The target is the archaeal ribonuclease VapC.

Target sequence: MLIETDVLVAHLKDKDWLKNVADRLLLRVANGDFGEVLVSREVIHEIYYVLSRAGLSKREILNRVGALTQIPNLKWIPTTVDIDLLALALMDQYGLTSIFDAYNAATCLLYDRDRKIISTDSVYDRVVGLARIDPRSLV

Starting antibody Fv: VH: QVQLQESGAGLVKPSETLSLTCGVAGGIMFADEWSWIRQPPGKGLEWIGEIFYQVIRFYNPSLKSRVTISVDTSKSQFSLKLSSVTAADTAVYYCARADVEKKKALQFDYWGQGTLVTVSS VL: DIQMTQSPSILSASVGDRVTITCRASQSIRKYLAWYQQKPGKAPTLVIYDASKLQSGVPSRFSGTESGTEFTLTISSLQPDDFATYYCQQYYSRTPTFGQGTKLEIK

Predicted complex (target, then binder):
């Protein structure tokens, strides 16, 4: 399974409507309940943007991202040109307006054998070949 | 229902290029995953390569330098070119599609009938 | 490449028999294994996927199991239609590989 950015951001913020679910989900990931769970490396760019707009300093953002990278069983997938090309093709074909959503979808399609994406965002339901899993069903 | 049909020359001379086309009844969709798989007479199966989402290509490392897979959605076809053939390339060639509804790569539940290609001087 | 080794190479059995075909992977492939049936002059057909899940339209006498790197296909009561060659295939890596096949013959 791949965790997309909104779940990670919910964990990293001080307040979020999904925070309790995200915190519990990442605890289960750390415990090995799902084996390896994928994360697109591109999510760090979106995390920086969201946390910066929430008023966090560069040092605070570094500390929270650093802690995220220490969670056991998260596998960070580097971005390749194949991921770039697929993300752009998904945006064109399915009318995705967020490049970050497209990168999560593309990384999941290429690297997750089950093609399961953990998100509350129904935009991923537009992408043929993805299975969206609500994080609330995993806690 | 997806139906696949291989076509192309059944006899190819050594050092030339093997060229096959797979016709797809019902058309080629963006999310489709297409593979070529071959079987030498009396032997097992070998995956040659895939094209998926019309933009991404992966090839068997043992064949990569000689393989090109392409798609033409306007003709509902995808193709295989295998360059510099030898007698070892004599096989039945299948086109195949992974079932998109299972949402997993490289599980082939749609196959063409196969076409024999013989490499002979 | 991940090597898939099948046993036996040839299996002779009678209608009504219970048979088991084994496939071993050279490394962990988790559940990412499929079984195919191929009749002479025909394309392979998918029987089992994800090691144990039955493909739609396949009779319930077919089943698959896994233990570590060892996978089995079991036919609980052979029917005449089941005499064929069977292949396992891993799809854990981007380069899928097949076992060499097991020919199931009438005794």
């Amino acid at each position: 399974m791949l965790i997309e950015t909104d779940v990670l951001v919910a964990h990293l913020k001080d307040k979020d409507w999904l925070k309790n679910v995200a915190d519990r989900l990442l605890l289960r990931v750390a415990n090995g309940d799902f084996g390896e769970v994928l994360v697109s490396r591109e999510v760090i760019h979106e995390i920086y943007y969201v946390l910066s707009r929430a008023g966090l300093s560069k040092r605070e953002i570094l500390n929270r991202v650093g802690a995220l990278t220490q969670i056991p069983n998260l596998k960070w997938i580097p971005t390749t040109v194949d991921i770039d090309l697929l993300a752009l093709a998904l945006m064109d074909q399915y009318g995705l307006t967020s490049i970050f959503d497209a990168y999560n979808a593309a990384t999941c399609l290429l690297y997750d054998r089950d093609r399961k994406i953990i998100s509350t965002d129904s935009v991923y339901d537009r992408v043929v070949g993805l299975a969206r899993i609500d994080p609330r069903s995993l806690v | 229902q997806v139906q696949l049909q291989e076509s192309g020359a059944g006899l190819v001379k050594p050092s030339e290029t093997l060229s096959l086309t797979c016709g797809v009844a019902g058309g080629i969709m963006f999310a489709d995953e297409w593979s070529w798989i071959r079987q030498p007479p009396g032997k097992g199966l070998e995956w040659i390569g895939e094209i998926f989402y019309q933009v991404i290509r992966f090839y068997n490392p043992s064949l990569k330098s000689r393989v090109t897979i392409s798609v033409d959605t306007s003709k509902s076809q995808f193709s295989l070119k295998l360059s510099s053939v030898t007698a070892a390339d004599t096989a039945v060639y299948y086109c195949a599609r992974a079932d998109v509804e299972k949402k997993k790569a490289l599980q082939f539940d749609y196959w063409g009938q196969g076409t024999l290609v013989t490499v002979s001087s | 490449d991940i090597q898939m080794t099948q046993s036996p190479s040839i299996l002779s059995a009678s209608v009504g028999d219970r048979v088991t075909i084994t496939c071993r992977a050279s490394q962990s492939i988790r559940k990412y294994l499929a079984w195919y049936q191929q009749k002479p002059g025909k394309a392979p057909t998918l029987v089992i996927y994800d090691a144990s899940k039955l493909q739609s339209g396949v009779p319930s006498r077919f089943s698959g199991t896994e233990s570590g790197t060892e996978f089995t296909l079991t036919i609980s009561s052979l029917q005449p239609d089941d005499f064929a060659t069977y292949y396992c295939q891993q799809y854990y890596s981007r380069t899928p590989t097949f076992g060499q096949g097991t020919k199931l013959e009438i005794k």

All structures and effects described here are computed predictions, and no binding has been measured.

## Mutant 1: L:R94M

When L:R94M is introduced into the starting design, predicted binding is greatly weakened. (H: and L: mark the antibody's heavy and light chains, each numbered sequentially; target residues have no prefix.) This CDR-L3 arginine lies near the like charges of R113 and R115, so removing it might seem helpful. With methionine, however, the antibody cannot be placed reliably on the target, which leaves the cause unclear.

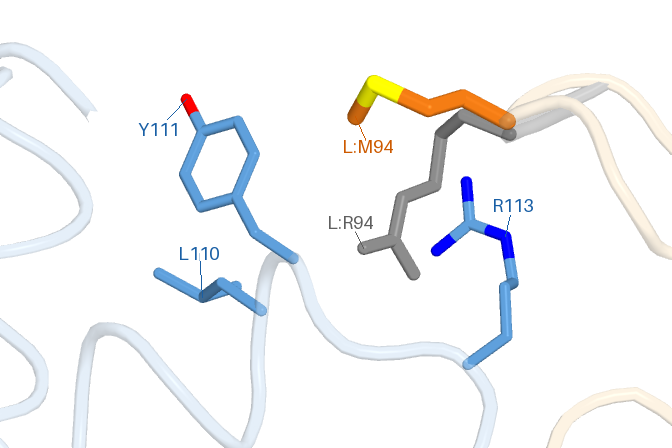
L:R94M is overlaid on the starting pose, with the old side chain gray, the new one orange and target residues L110, Y111 and R113 blue. Each close-up shows one of several predicted models, with close polar atoms joined by dashes; only those that persist from model to model count as bonds in the text.

## Mutant 2: H:M29R

Following H:M29R, the antibody is predicted to bind more strongly. Neither residue at this CDR-H1 position touches the target consistently, so direct contacts do not explain the gain. This mutant becomes the running best.

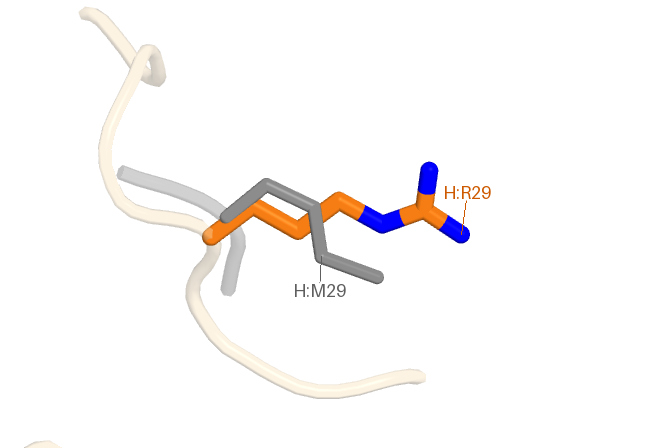
H:M29R is shown with no target residue close enough to draw.

## Mutant 3: H:A31Y and H:Y53I

The binder with H:A31Y and H:Y53I is predicted to underperform the running best. In CDR-H1, H:Y31 rests on V128 as alanine does. In CDR-H2, H:I53 keeps L86 but gives up the tyrosine's contacts with L90 and L109 and its hydrogen bond to the V128 backbone. Isoleucine's shorter reach is a plausible cause, though neither mutation is tested alone. Both are dropped.

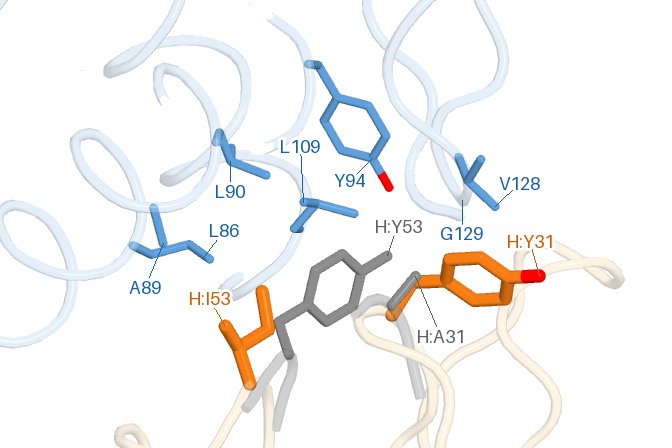
H:A31Y and H:Y53I are shown with target residues including L86, L90, L109 and V128.

## Mutant 4: H:F30L

When H:F30L enters the running best, modelled binding is much weaker. The CDR-H1 phenylalanine lies against A89, L90, Q93 and Y94, whereas leucine only grazes Q93. H:Y53 picks up Y94 but loses L109. A broad, flat ring probably covers this helical surface better than a branched side chain does.

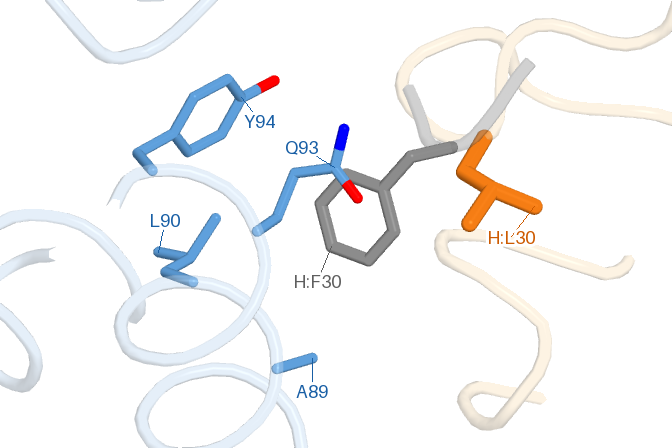
H:F30L is shown beside target residues A89, L90, Q93 and Y94.

## Mutant 5: H:F30L and H:Y53F

Following H:F30L and H:Y53F, the antibody is expected to bind far more weakly. Leucine retains only Q93. H:F53 keeps the hydrophobic contacts and adds Y94, but has no hydroxyl to bond with the V128 backbone. Since H:F30L alone causes a large drop, the value of that hydroxyl remains unknown.

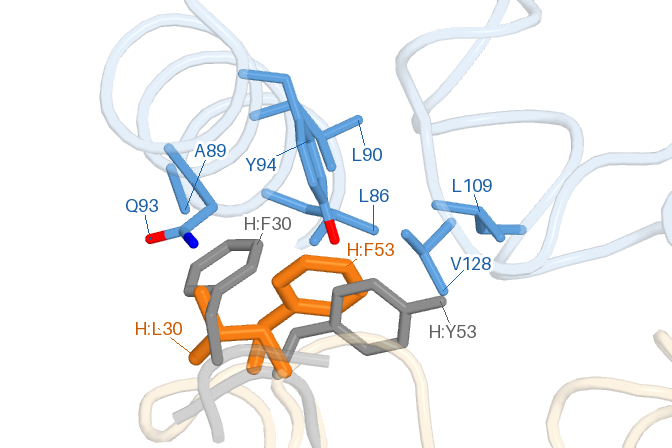
H:F30L and H:Y53F are shown with target residues including L86, Q93, Y94 and V128.

## Mutant 6: H:F30P

The binder with H:F30P falls short of the running best in predicted affinity. Proline meets Q93 but not A89, L90 or Y94, and a new hydrogen bond from H:Y53 to Y94 does not make up the difference. The missing ring again seems to matter, and H:F30 stays.

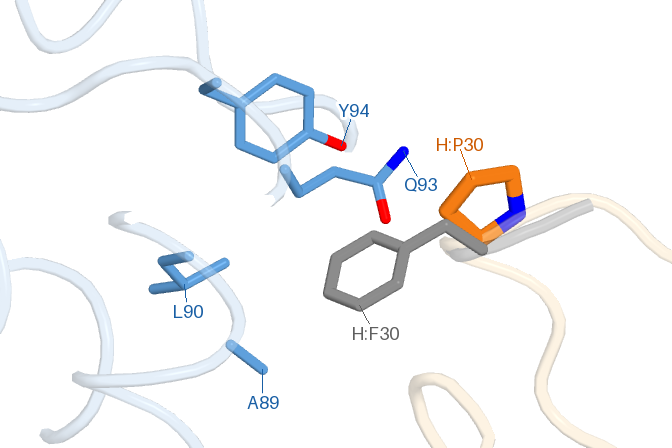
H:F30P is shown beside target residues A89, L90, Q93 and Y94.

## Mutant 7: H:W34L and L:Y92S

When H:W34L and L:Y92S are introduced together, predicted binding improves. Neither H:W34 nor H:L34, in CDR-H1, makes lasting contact with the target. In CDR-L3, the backbone of L:Y92 hydrogen-bonds to R113, while serine only brushes that residue. These contacts offer no reason for the gain. Both mutations join the running best.

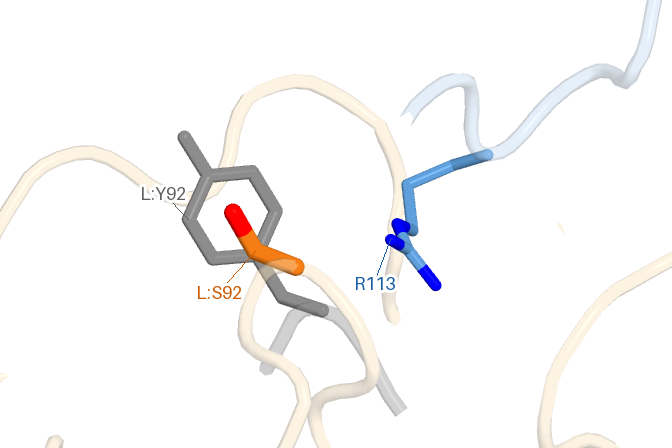
L:Y92S is shown beside target residue R113.

## Mutant 8: L:S92Y

Following L:S92Y, the antibody is predicted to bind about as strongly as before. The backbone hydrogen bond to R113 returns without evident benefit. Reverting one mutation of a pair helps assign credit: the previous gain appears to come from H:W34L, perhaps through an effect on loop shape. The running best keeps L:S92.

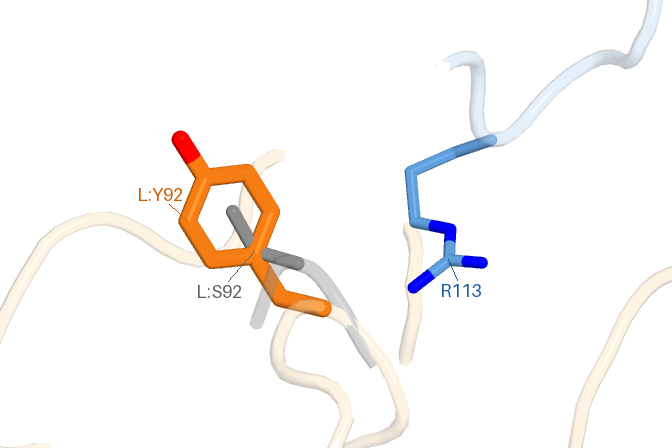
L:S92Y is shown beside target residue R113.

## Mutant 9: L:Y32H and L:S92Y

The binder with L:Y32H and L:S92Y roughly matches the running best in computed affinity. In CDR-L1, histidine still lies against R113 and hydrogen-bonds to D114, although it no longer packs against D114. This suggests that another polar ring can do much of tyrosine's job. L:Y92 only skims R113 here. Neither mutation is kept.

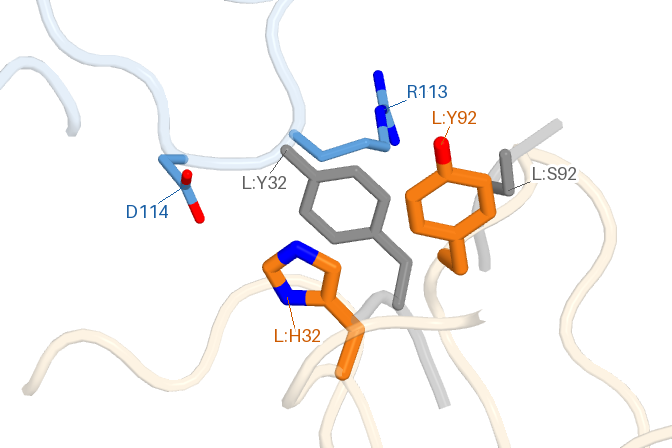
L:Y32H and L:S92Y are shown with target residues R113 and D114.

## Mutant 10: H:A105G

When H:A105G is introduced, modelled binding improves. The CDR-H3 alanine makes only glancing contact with R113 and R115. With glycine, the backbones of both H:G105 and H:K104 hydrogen-bond to R113, and H:E101 reaches V128, though H:K103 loses its bond to the L130 backbone. Glycine's small size and flexibility may let the loop settle around R113. The mutation is carried forward.

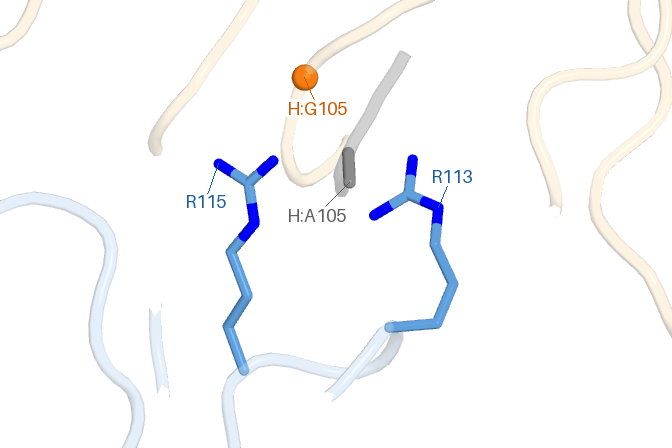
H:A105G is shown with target residues R113 and R115.

## Mutant 11: H:F30L

Following H:F30L in this updated background, the antibody is predicted to bind more weakly. Leucine now reaches A89, L90, Q93 and Y94, just as phenylalanine does, and the penalty is milder than in mutant 4. Touching the same residues need not mean fitting them equally well, and the ring probably still offers the better surface.

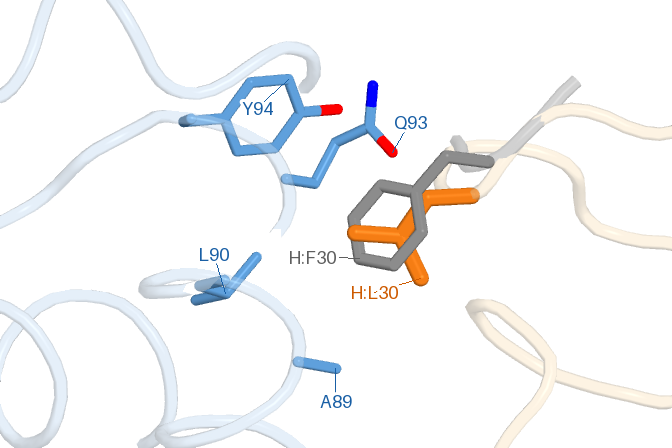
H:F30L is shown in the updated background with target residues A89, L90, Q93 and Y94.

## Mutant 12: H:V100T and L:Y32H

The binder with H:V100T and L:Y32H is expected to underperform the running best. In CDR-H3, threonine skirts R115 and G129 as valine does, while L:H32 preserves the contacts with R113 and D114. The contacts leave the loss unexplained. Histidine's tolerance in mutant 9 casts suspicion on H:V100T, but the background differs, so neither can be blamed alone. Both are discarded.

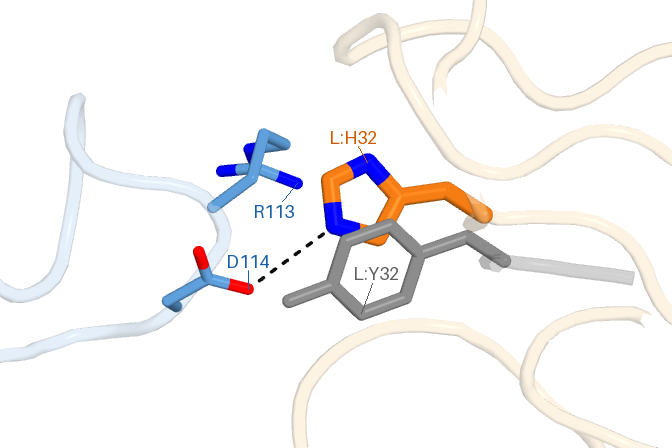
L:Y32H is shown with target residues R113 and D114.

## Mutant 13: L:R30N

When L:R30N is made in the running best, predicted binding weakens. The CDR-L1 arginine forms a salt bridge with D114, whereas the shorter, neutral asparagine finds no stable partner on the target. Losing that charge pair is the likely cost, and L:R30 stays.

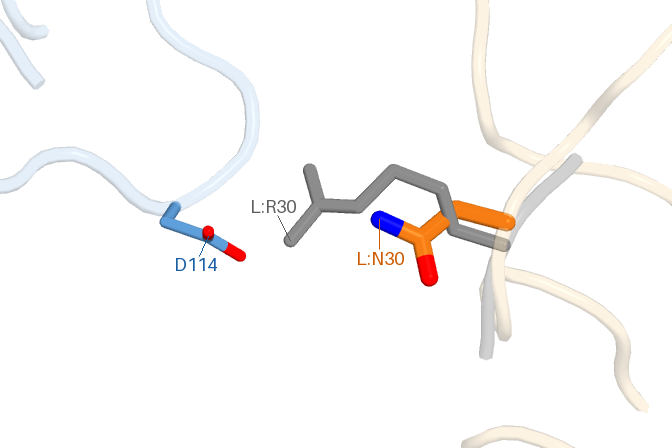
L:R30N is shown beside target residue D114.

## Mutant 14: H:G105S and L:Y91F

Following H:G105S and L:Y91F, the antibody is computed to bind more weakly. Serine hydrogen-bonds to R115, but the backbone bonds to R113 vanish at both mutated positions, as do those from H:K104 to R113 and R115. Side-chain changes can thus disturb backbone contacts, probably by shifting the loops. Either mutation could be responsible, and neither is kept.

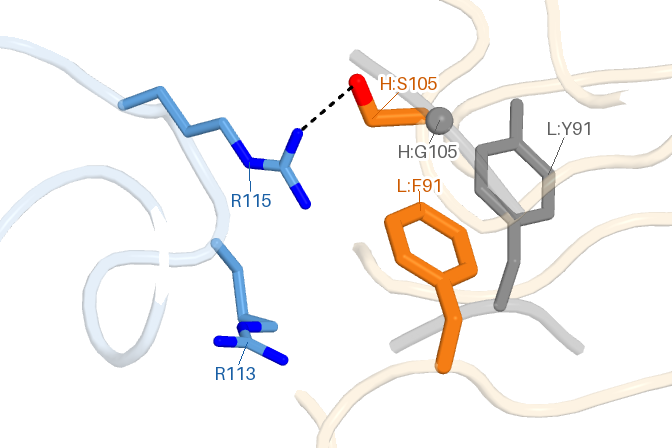
H:G105S and L:Y91F are shown with target residues R113 and R115.

## Mutant 15: H:D109A

The binder with H:D109A trails the running best in predicted affinity. Neither residue at this CDR-H3 position has a persistent target contact, so the effect is presumably indirect. H:K104 loses its backbone bond to R115, and D114 changes salt-bridge partner from L:R30 to L:K31. The aspartate may help hold the loop in place, and it stays.

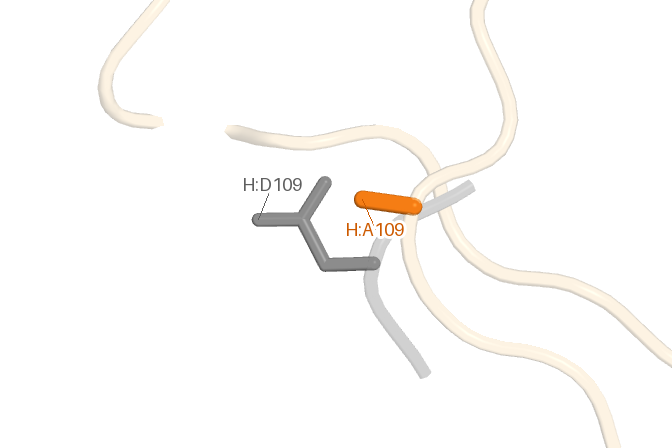
H:D109A is shown with no target residue close enough to draw.

## The resulting design

The best design overall is mutant 10, which carries H:M29R, H:W34L, H:A105G and L:Y92S. It is predicted to bind far better than the starting antibody, with a confidently modelled interface.

Final sequence: VH: QVQLQESGAGLVKPSETLSLTCGVAGGIRFADELSWIRQPPGKGLEWIGEIFYQVIRFYNPSLKSRVTISVDTSKSQFSLKLSSVTAADTAVYYCARADVEKKKGLQFDYWGQGTLVTVSS VL: DIQMTQSPSILSASVGDRVTITCRASQSIRKYLAWYQQKPGKAPTLVIYDASKLQSGVPSRFSGTESGTEFTLTISSLQPDDFATYYCQQYSSRTPTFGQGTKLEIK

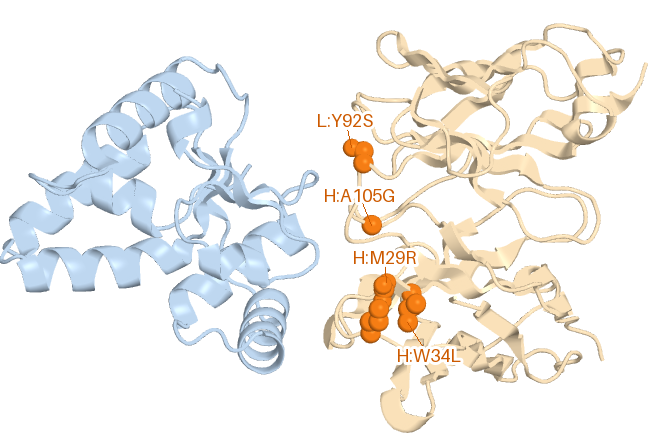
The final complex shows the target in pale blue, the binder in pale orange and the mutated side chains as orange spheres.

## What VapC wants from a binder

On the target's largely hydrophobic helices, the predictions favor aromatic side chains: H:F30 against A89, L90, Q93 and Y94, and probably H:Y53 against L86 and L109. H:F52 and H:F58 cover L110, though neither is varied here.

At the charged loop from R113 to R115, they favor polar partners. Glycine at H:105 accompanies backbone hydrogen bonds to R113, L:R30 pairs with D114, and a polar ring at L:32 meets both residues. The untested H:E33 forms a salt bridge with R115. Away from direct contact, arginine at H:29 and apparently leucine at H:34 help.

The predictions argue against leucine or proline at H:30, against changes that disrupt the CDR-H3 backbone bonds to R113 and R115, and against the neutral replacements tried for L:R30, L:R94 and H:D109, even where a charge looks idle or poorly placed.